# A minibinder against a nucleotidyltransferase domain-containing protein

A leucine sits on a helix of the target, with a second leucine one turn away and acidic side chains all around. This greasy spot in a charged surface belongs to a nucleotidyltransferase domain-containing protein from Anaerovorax odorimutans, and our binder is a 66-residue helical miniprotein. Every structure and binding effect described here is a computational prediction, not a measurement.

Target sequence: MCSKDTLDAILKRVCERAKSEFGSQLNSVILYGSYAREDYDDESDIDVMVIVDLPASKVKEFNRAFSDFSLELDLQYDIVVSLLLQDKATFERWKGSSPFFKNVIKEGVEFVA

Starting binder: NPKPSAKKQVRDLLREFVEILKQPKSKETLKQVQQILAELEKFAYKPSARKIYDKMRESIKYRYFN

That leucine is target L71, and its neighbour is L75. Binder helix 1 lays L14, R15, F17 and V18 across the pair, while K7 and R11 form salt bridges with target D78. From helix 3, binder K51 and I52 meet target V80, K55 reaches target D74, and S59 and R63 engage target D68. Each trial makes its substitutions in the best design so far and is judged against it.

## The edges of the interface

Trial 1 combines R11Y and Y62E, which weaken the predicted association with the target. Binder R11 hydrogen-bonds to the backbone of target L75 and pairs with D78. Tyrosine stays against both and finds the backbone of target I79, but it cannot form a salt bridge. At the far end, binder E62 touches target R64 as the tyrosine did. Either substitution could be responsible.

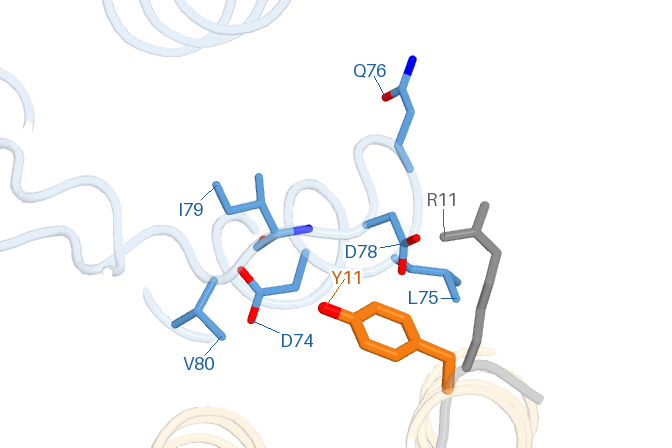
R11Y near target D74, L75 and D78, with the old side chain gray, the new one orange and target residues blue. Here and below, any dashes link polar atoms that lie close in one sampled model; the text follows the consensus of the predictions, so the two can differ.

In trial 2, one would expect the L21R and R63K variant to bind about as tightly as the best design so far. Binder R21 adds salt bridges to target D68 and E72. Position 63 gives up its own bridge to D68, along with its uncomfortable proximity to the positive target R64, and the lysine finds no steady partner. Gains and losses may cancel.

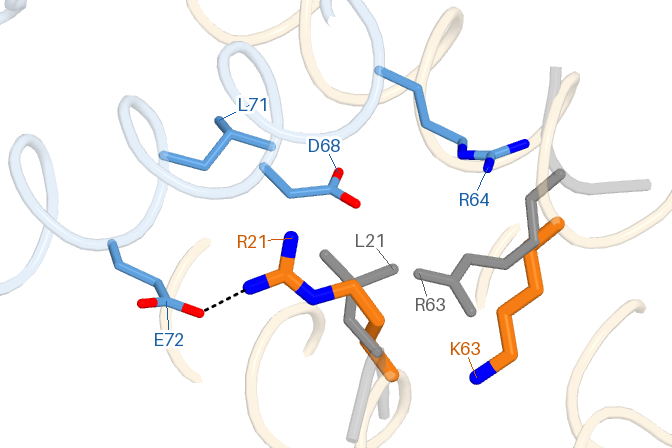
L21R and R63K with target R64, D68, L71 and E72.

Trial 3 modifies the binder through A44L and A49G, and predicted affinity falls. Neither position, in helices 2 and 3 respectively, has a steady target contact before or after, so the contacts do not explain this. Glycine tends to destabilize helices, which might matter here.

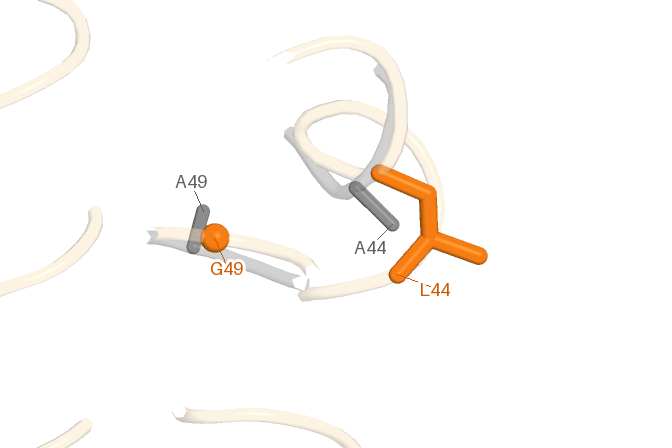
A44L and A49G, with no target residue close enough to be drawn.

## Along the target's helix

In trial 4, L14F greatly weakens the modelled association. Binder L14 nestles against target L71, D74 and L75. With phenylalanine, the binder has no reliably predicted placement, so there are no new contacts to read. A rigid ring may simply be too bulky for this spot.

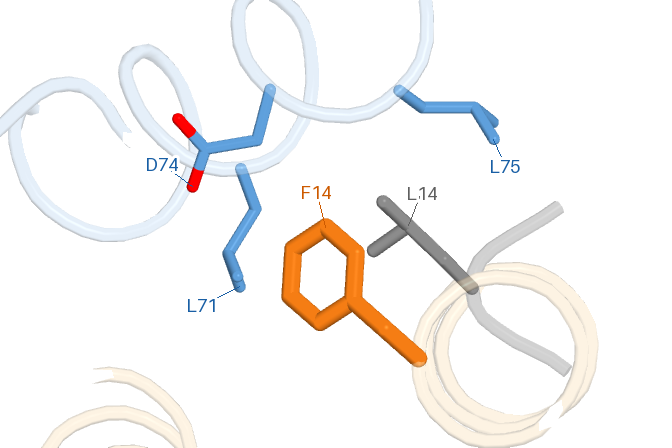
L14F with target L71, D74 and L75.

The R63Y variant of trial 5 is expected to bind about as tightly as the best design so far. Tyrosine removes the like charge beside target R64 and rests against that residue, but trades the salt bridge with target D68 for a hydrogen bond. Binder K46 and S48 also pick up target E43, while some contacts with the target leucines fade. Removing the repulsion is apparently not enough.

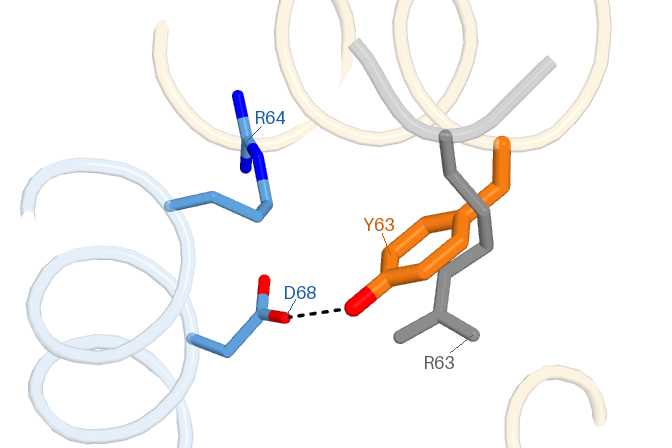
R63Y with target R64 and D68.

Trial 6 introduces V18T, and computed affinity drops sharply. Binder V18 sits against target L75, which threonine only grazes. Binder R11 also loses its hold on L75, and F17 leaves target L71. Threonine is nearly the shape of valine, so the likely problem is a hydroxyl group placed in a nonpolar patch.

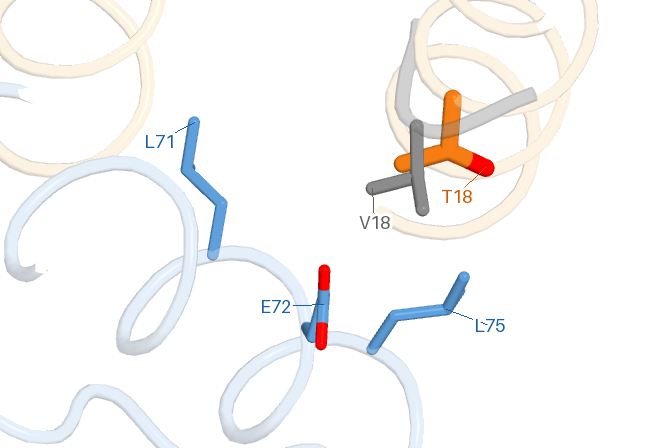
V18T with target L71, E72 and L75.

In trial 7, R15A and I52F together weaken the predicted association by a wide margin. Binder A15 still touches target L75, and F52 keeps the contact with target V80 while extending to D74. The ring may crowd that aspartate, or the loss of a positive charge facing an acidic surface may hurt. This pair cannot separate the two ideas.

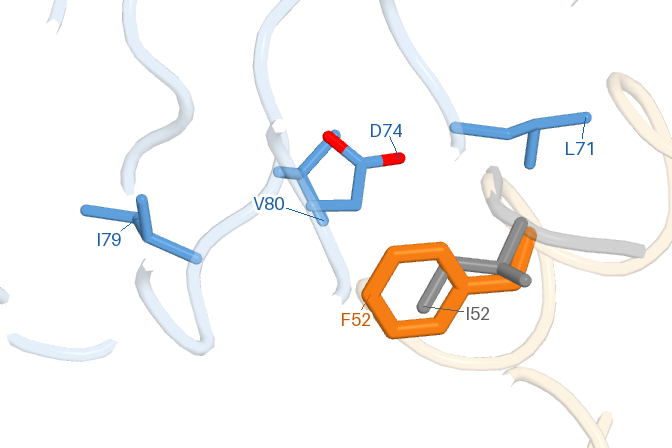
I52F with target L71, D74, I79 and V80.

One would expect R11V, in trial 8, to bind more weakly than the best design so far. Valine hardly reaches target L75 or D78, and it makes neither the backbone hydrogen bond nor the salt bridge. Together with trial 1, this suggests that the position benefits from arginine's combination of reach and charge.

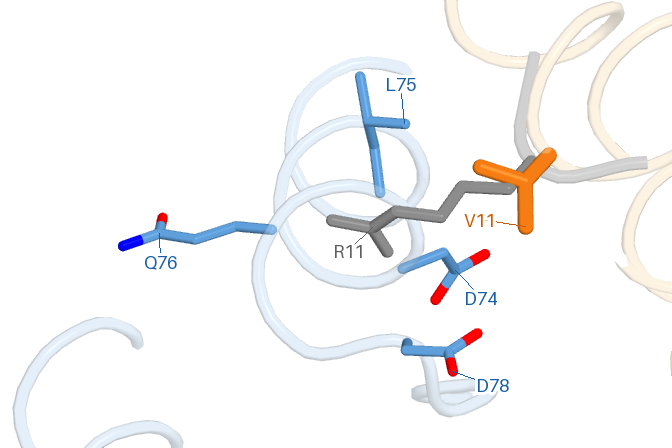
R11V with target D74, L75, Q76 and D78.

Trial 9 makes V18L, and predicted affinity holds about steady. Leucine keeps target L75 and extends to L71 and E72, while binder L21 and M56 lose their contacts. Set beside V18T, the result suggests that staying nonpolar matters more here than exact size.

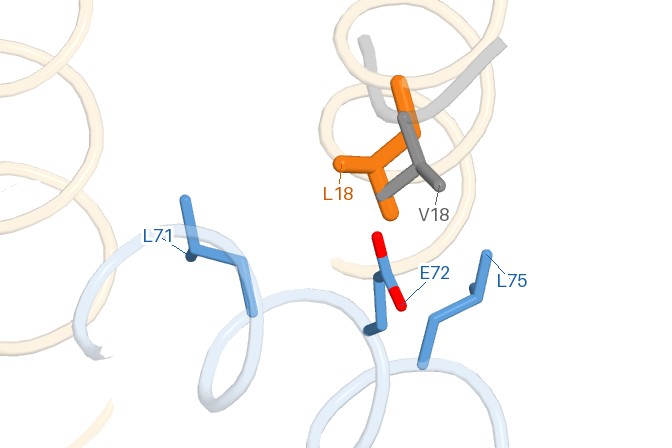
V18L with target L71, E72 and L75.

## The face of binder helix 3

In trial 10, K55R greatly weakens the computed association. Binder K55 lies along target L71, pairs with D74 and hydrogen-bonds to S70 and the backbone of V81. Arginine retains most of this but exchanges target S70 for S82. That modest change hardly accounts for so large a loss, although the broad guanidinium group may fit poorly where lysine's compact tip sits.

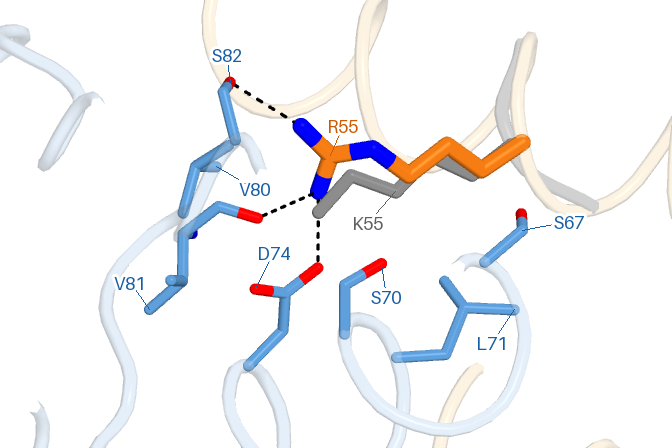
K55R with target S70, L71, D74, V81 and S82.

The I52Q variant of trial 11 is expected to bind far more weakly than the best design so far. Glutamine still meets target V80 and adds a hydrogen bond to D74, but binder L14 comes away from target L71, D74 and L75. A polar side chain here seems to disturb the neighbouring hydrophobic contacts, a cost that the new bond does not repay.

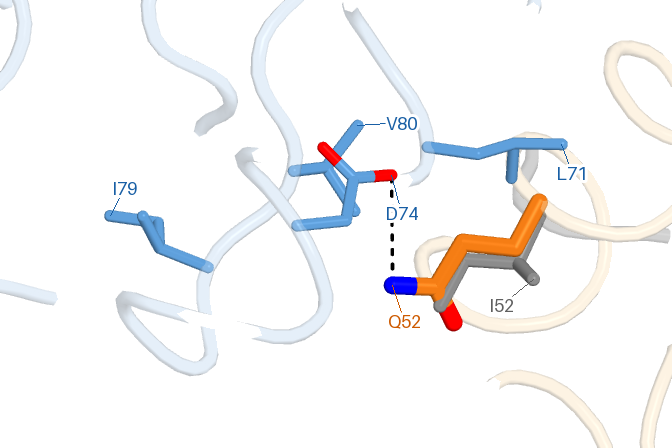
I52Q with target L71, D74, I79 and V80.

Trial 12 modifies the binder through R63N, and predicted affinity rises. Where arginine paired with target D68 but brought its charge close to R64, asparagine hydrogen-bonds to both. Its amide can donate to the acid and accept from the base, and neither lysine nor tyrosine made that link to R64, which may explain the difference. Binder V18 also gains target L71, and the backbone of S48 bonds to target E43. R63N is carried forward in the new best design so far.

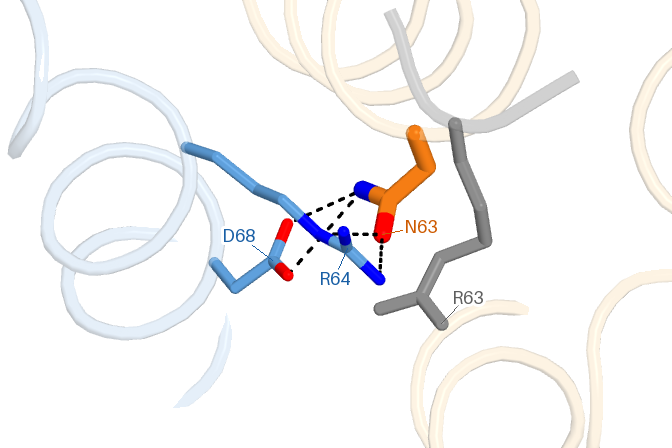
R63N with target R64 and D68.

In trial 13, I52L and M56F weaken the modelled association. Binder L52 touches target D74 as well as V80, while F56, like the methionine, only brushes L71. Helix 1 changes more: binder K7 leaves target D78 for E43, D45 and V80, R11 loses its bond to the target L75 backbone, and L14 loses target D74.

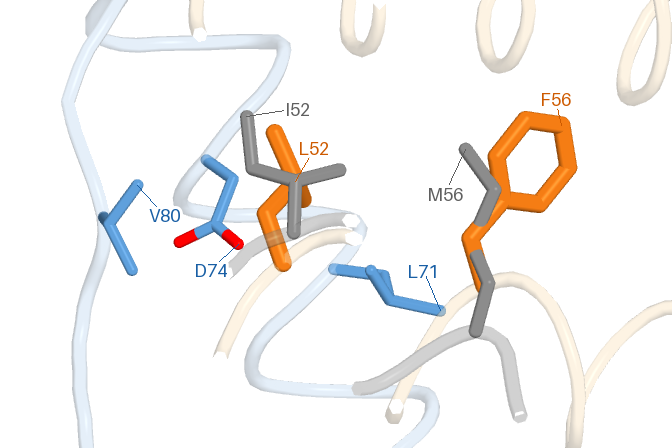
I52L and M56F with target L71, D74 and V80.

Trial 14 takes M56F alone, and one would expect it to bind far more weakly than the best design so far. The ring again adds nothing at target L71, and the same changes appear at binder K7, R11 and L14. M56F is therefore enough to cause them, perhaps by altering how the binder's helices sit together. I52L seems to have softened the loss in trial 13, but that does not show it would help alone.

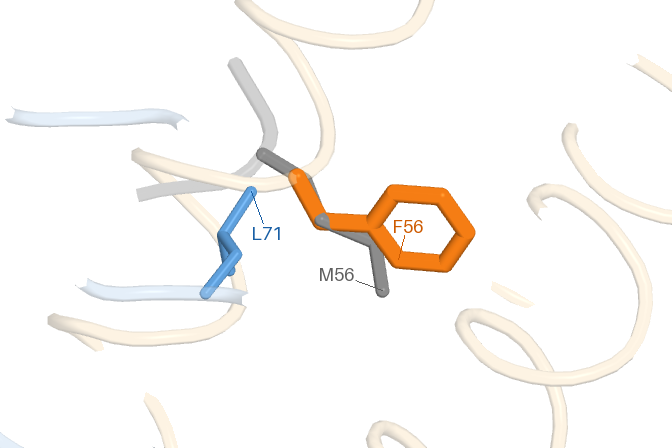
M56F with target L71.

## The ends of helix 3 and the binder's loops

With Y62D in trial 15, predicted affinity falls. In the best design so far, binder Y62 spreads across target N63, R64 and S67. Aspartate keeps only R64 and forms no salt bridge with it, and binder K55 loses its bond to the target S70 backbone. As with the glutamate of trial 1, an acid appears to be a poor replacement for the ring's broad surface.

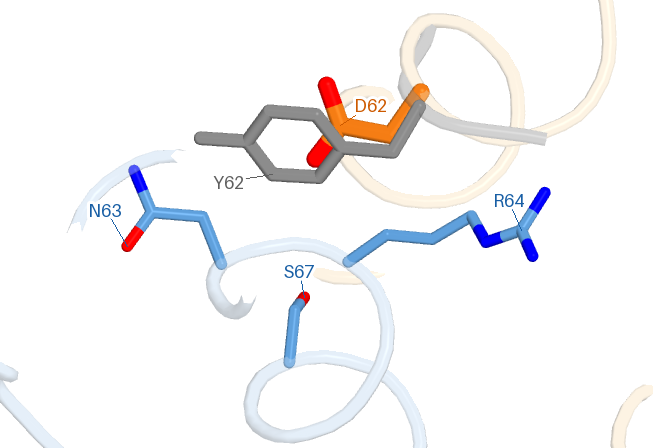
Y62D with target N63, R64 and S67.

In trial 16, K25Y and K55V greatly weaken the predicted association. The first removes a binder loop charge near target R64 and makes no steady contact. The second leaves a valine touching target S67 and L71, without lysine's bonds to S70, D74 and V81. Losing that network is the likelier cause, given the sensitivity seen with K55R, although neither substitution is isolated here.

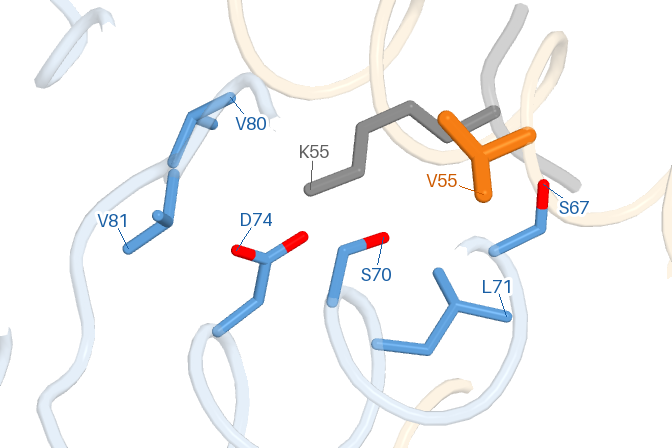
K55V with target S67, S70, L71, D74, V80 and V81.

The K46L variant of trial 17 is expected to bind about as tightly as the best design so far. Neither side chain at this binder loop position has a steady target partner. The links from binder K7 to target D78 and from S48 to target E43 disappear, which suggests that these peripheral contacts can be spared.

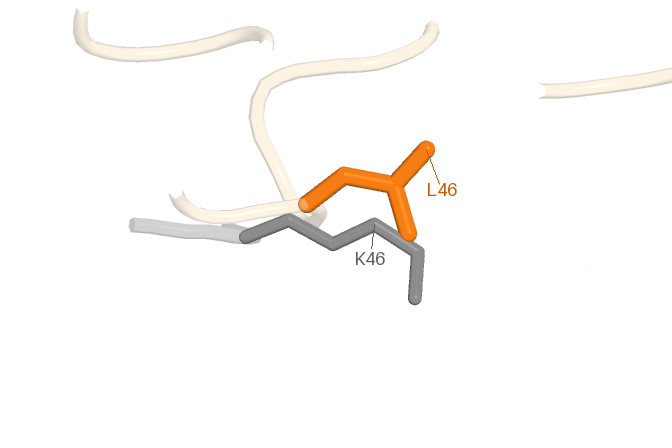
K46L, with no target residue close enough to be drawn.

Trial 18 modifies the binder through S48T and S59A, and predicted affinity rises. Binder T48 hydrogen-bonds to target E43 through its side chain, where serine used its backbone. Binder A59 gives up the hydrogen bond to target D68 and only skims S67, D68 and L71. Threonine may anchor the start of helix 3 better, and alanine favors helices, but the credit cannot be divided. Both substitutions are carried forward.

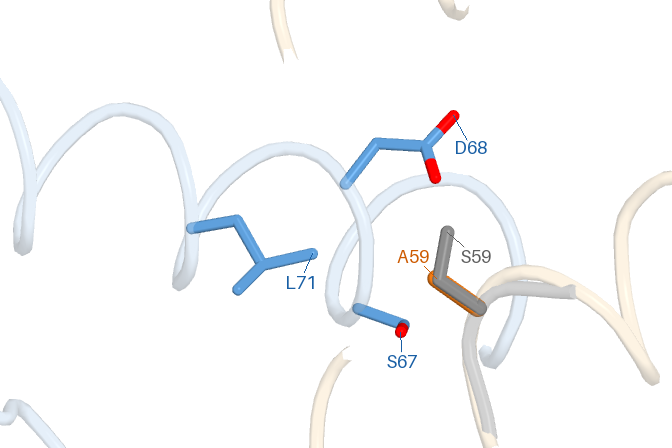
S59A with target S67, D68 and L71.

## The whole interface

The best design overall carries S48T, S59A and R63N. It is predicted to bind far better than the starting design, and its interface is modelled with confidence.

Final binder: NPKPSAKKQVRDLLREFVEILKQPKSKETLKQVQQILAELEKFAYKPTARKIYDKMREAIKYNYFN

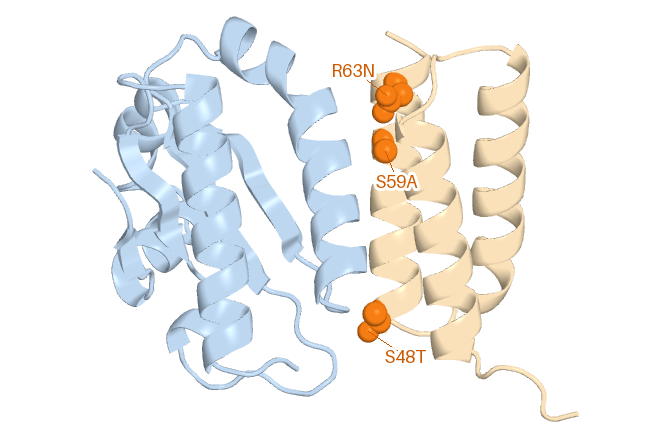
The final complex, with the target pale blue, the binder pale orange and the side chains that differ from the start as orange spheres.

The predictions favor a snug, nonpolar cover for target L71, L75 and V80. That means leucine at binder position 14, valine or leucine at 18 and isoleucine at 52. Around this centre, they favor long basic side chains: R11 for target D78 and the L75 backbone, and specifically lysine at 55 for target S70, D74 and V81. Binder F17 and K51 also keep their contacts, with target L71 and D45 respectively, though neither is tested by substitution.

At the edges, the predictions favor neutral residues. Binder Y62 covers target N63, R64 and S67, binder N63 links target R64 and D68, and T48, paired with A59, reaches target E43. They disfavor phenylalanine at binder positions 14 and 56, polar groups at 18 and 52, a short side chain at 11, an acid at 62 and even a conservative change at 55.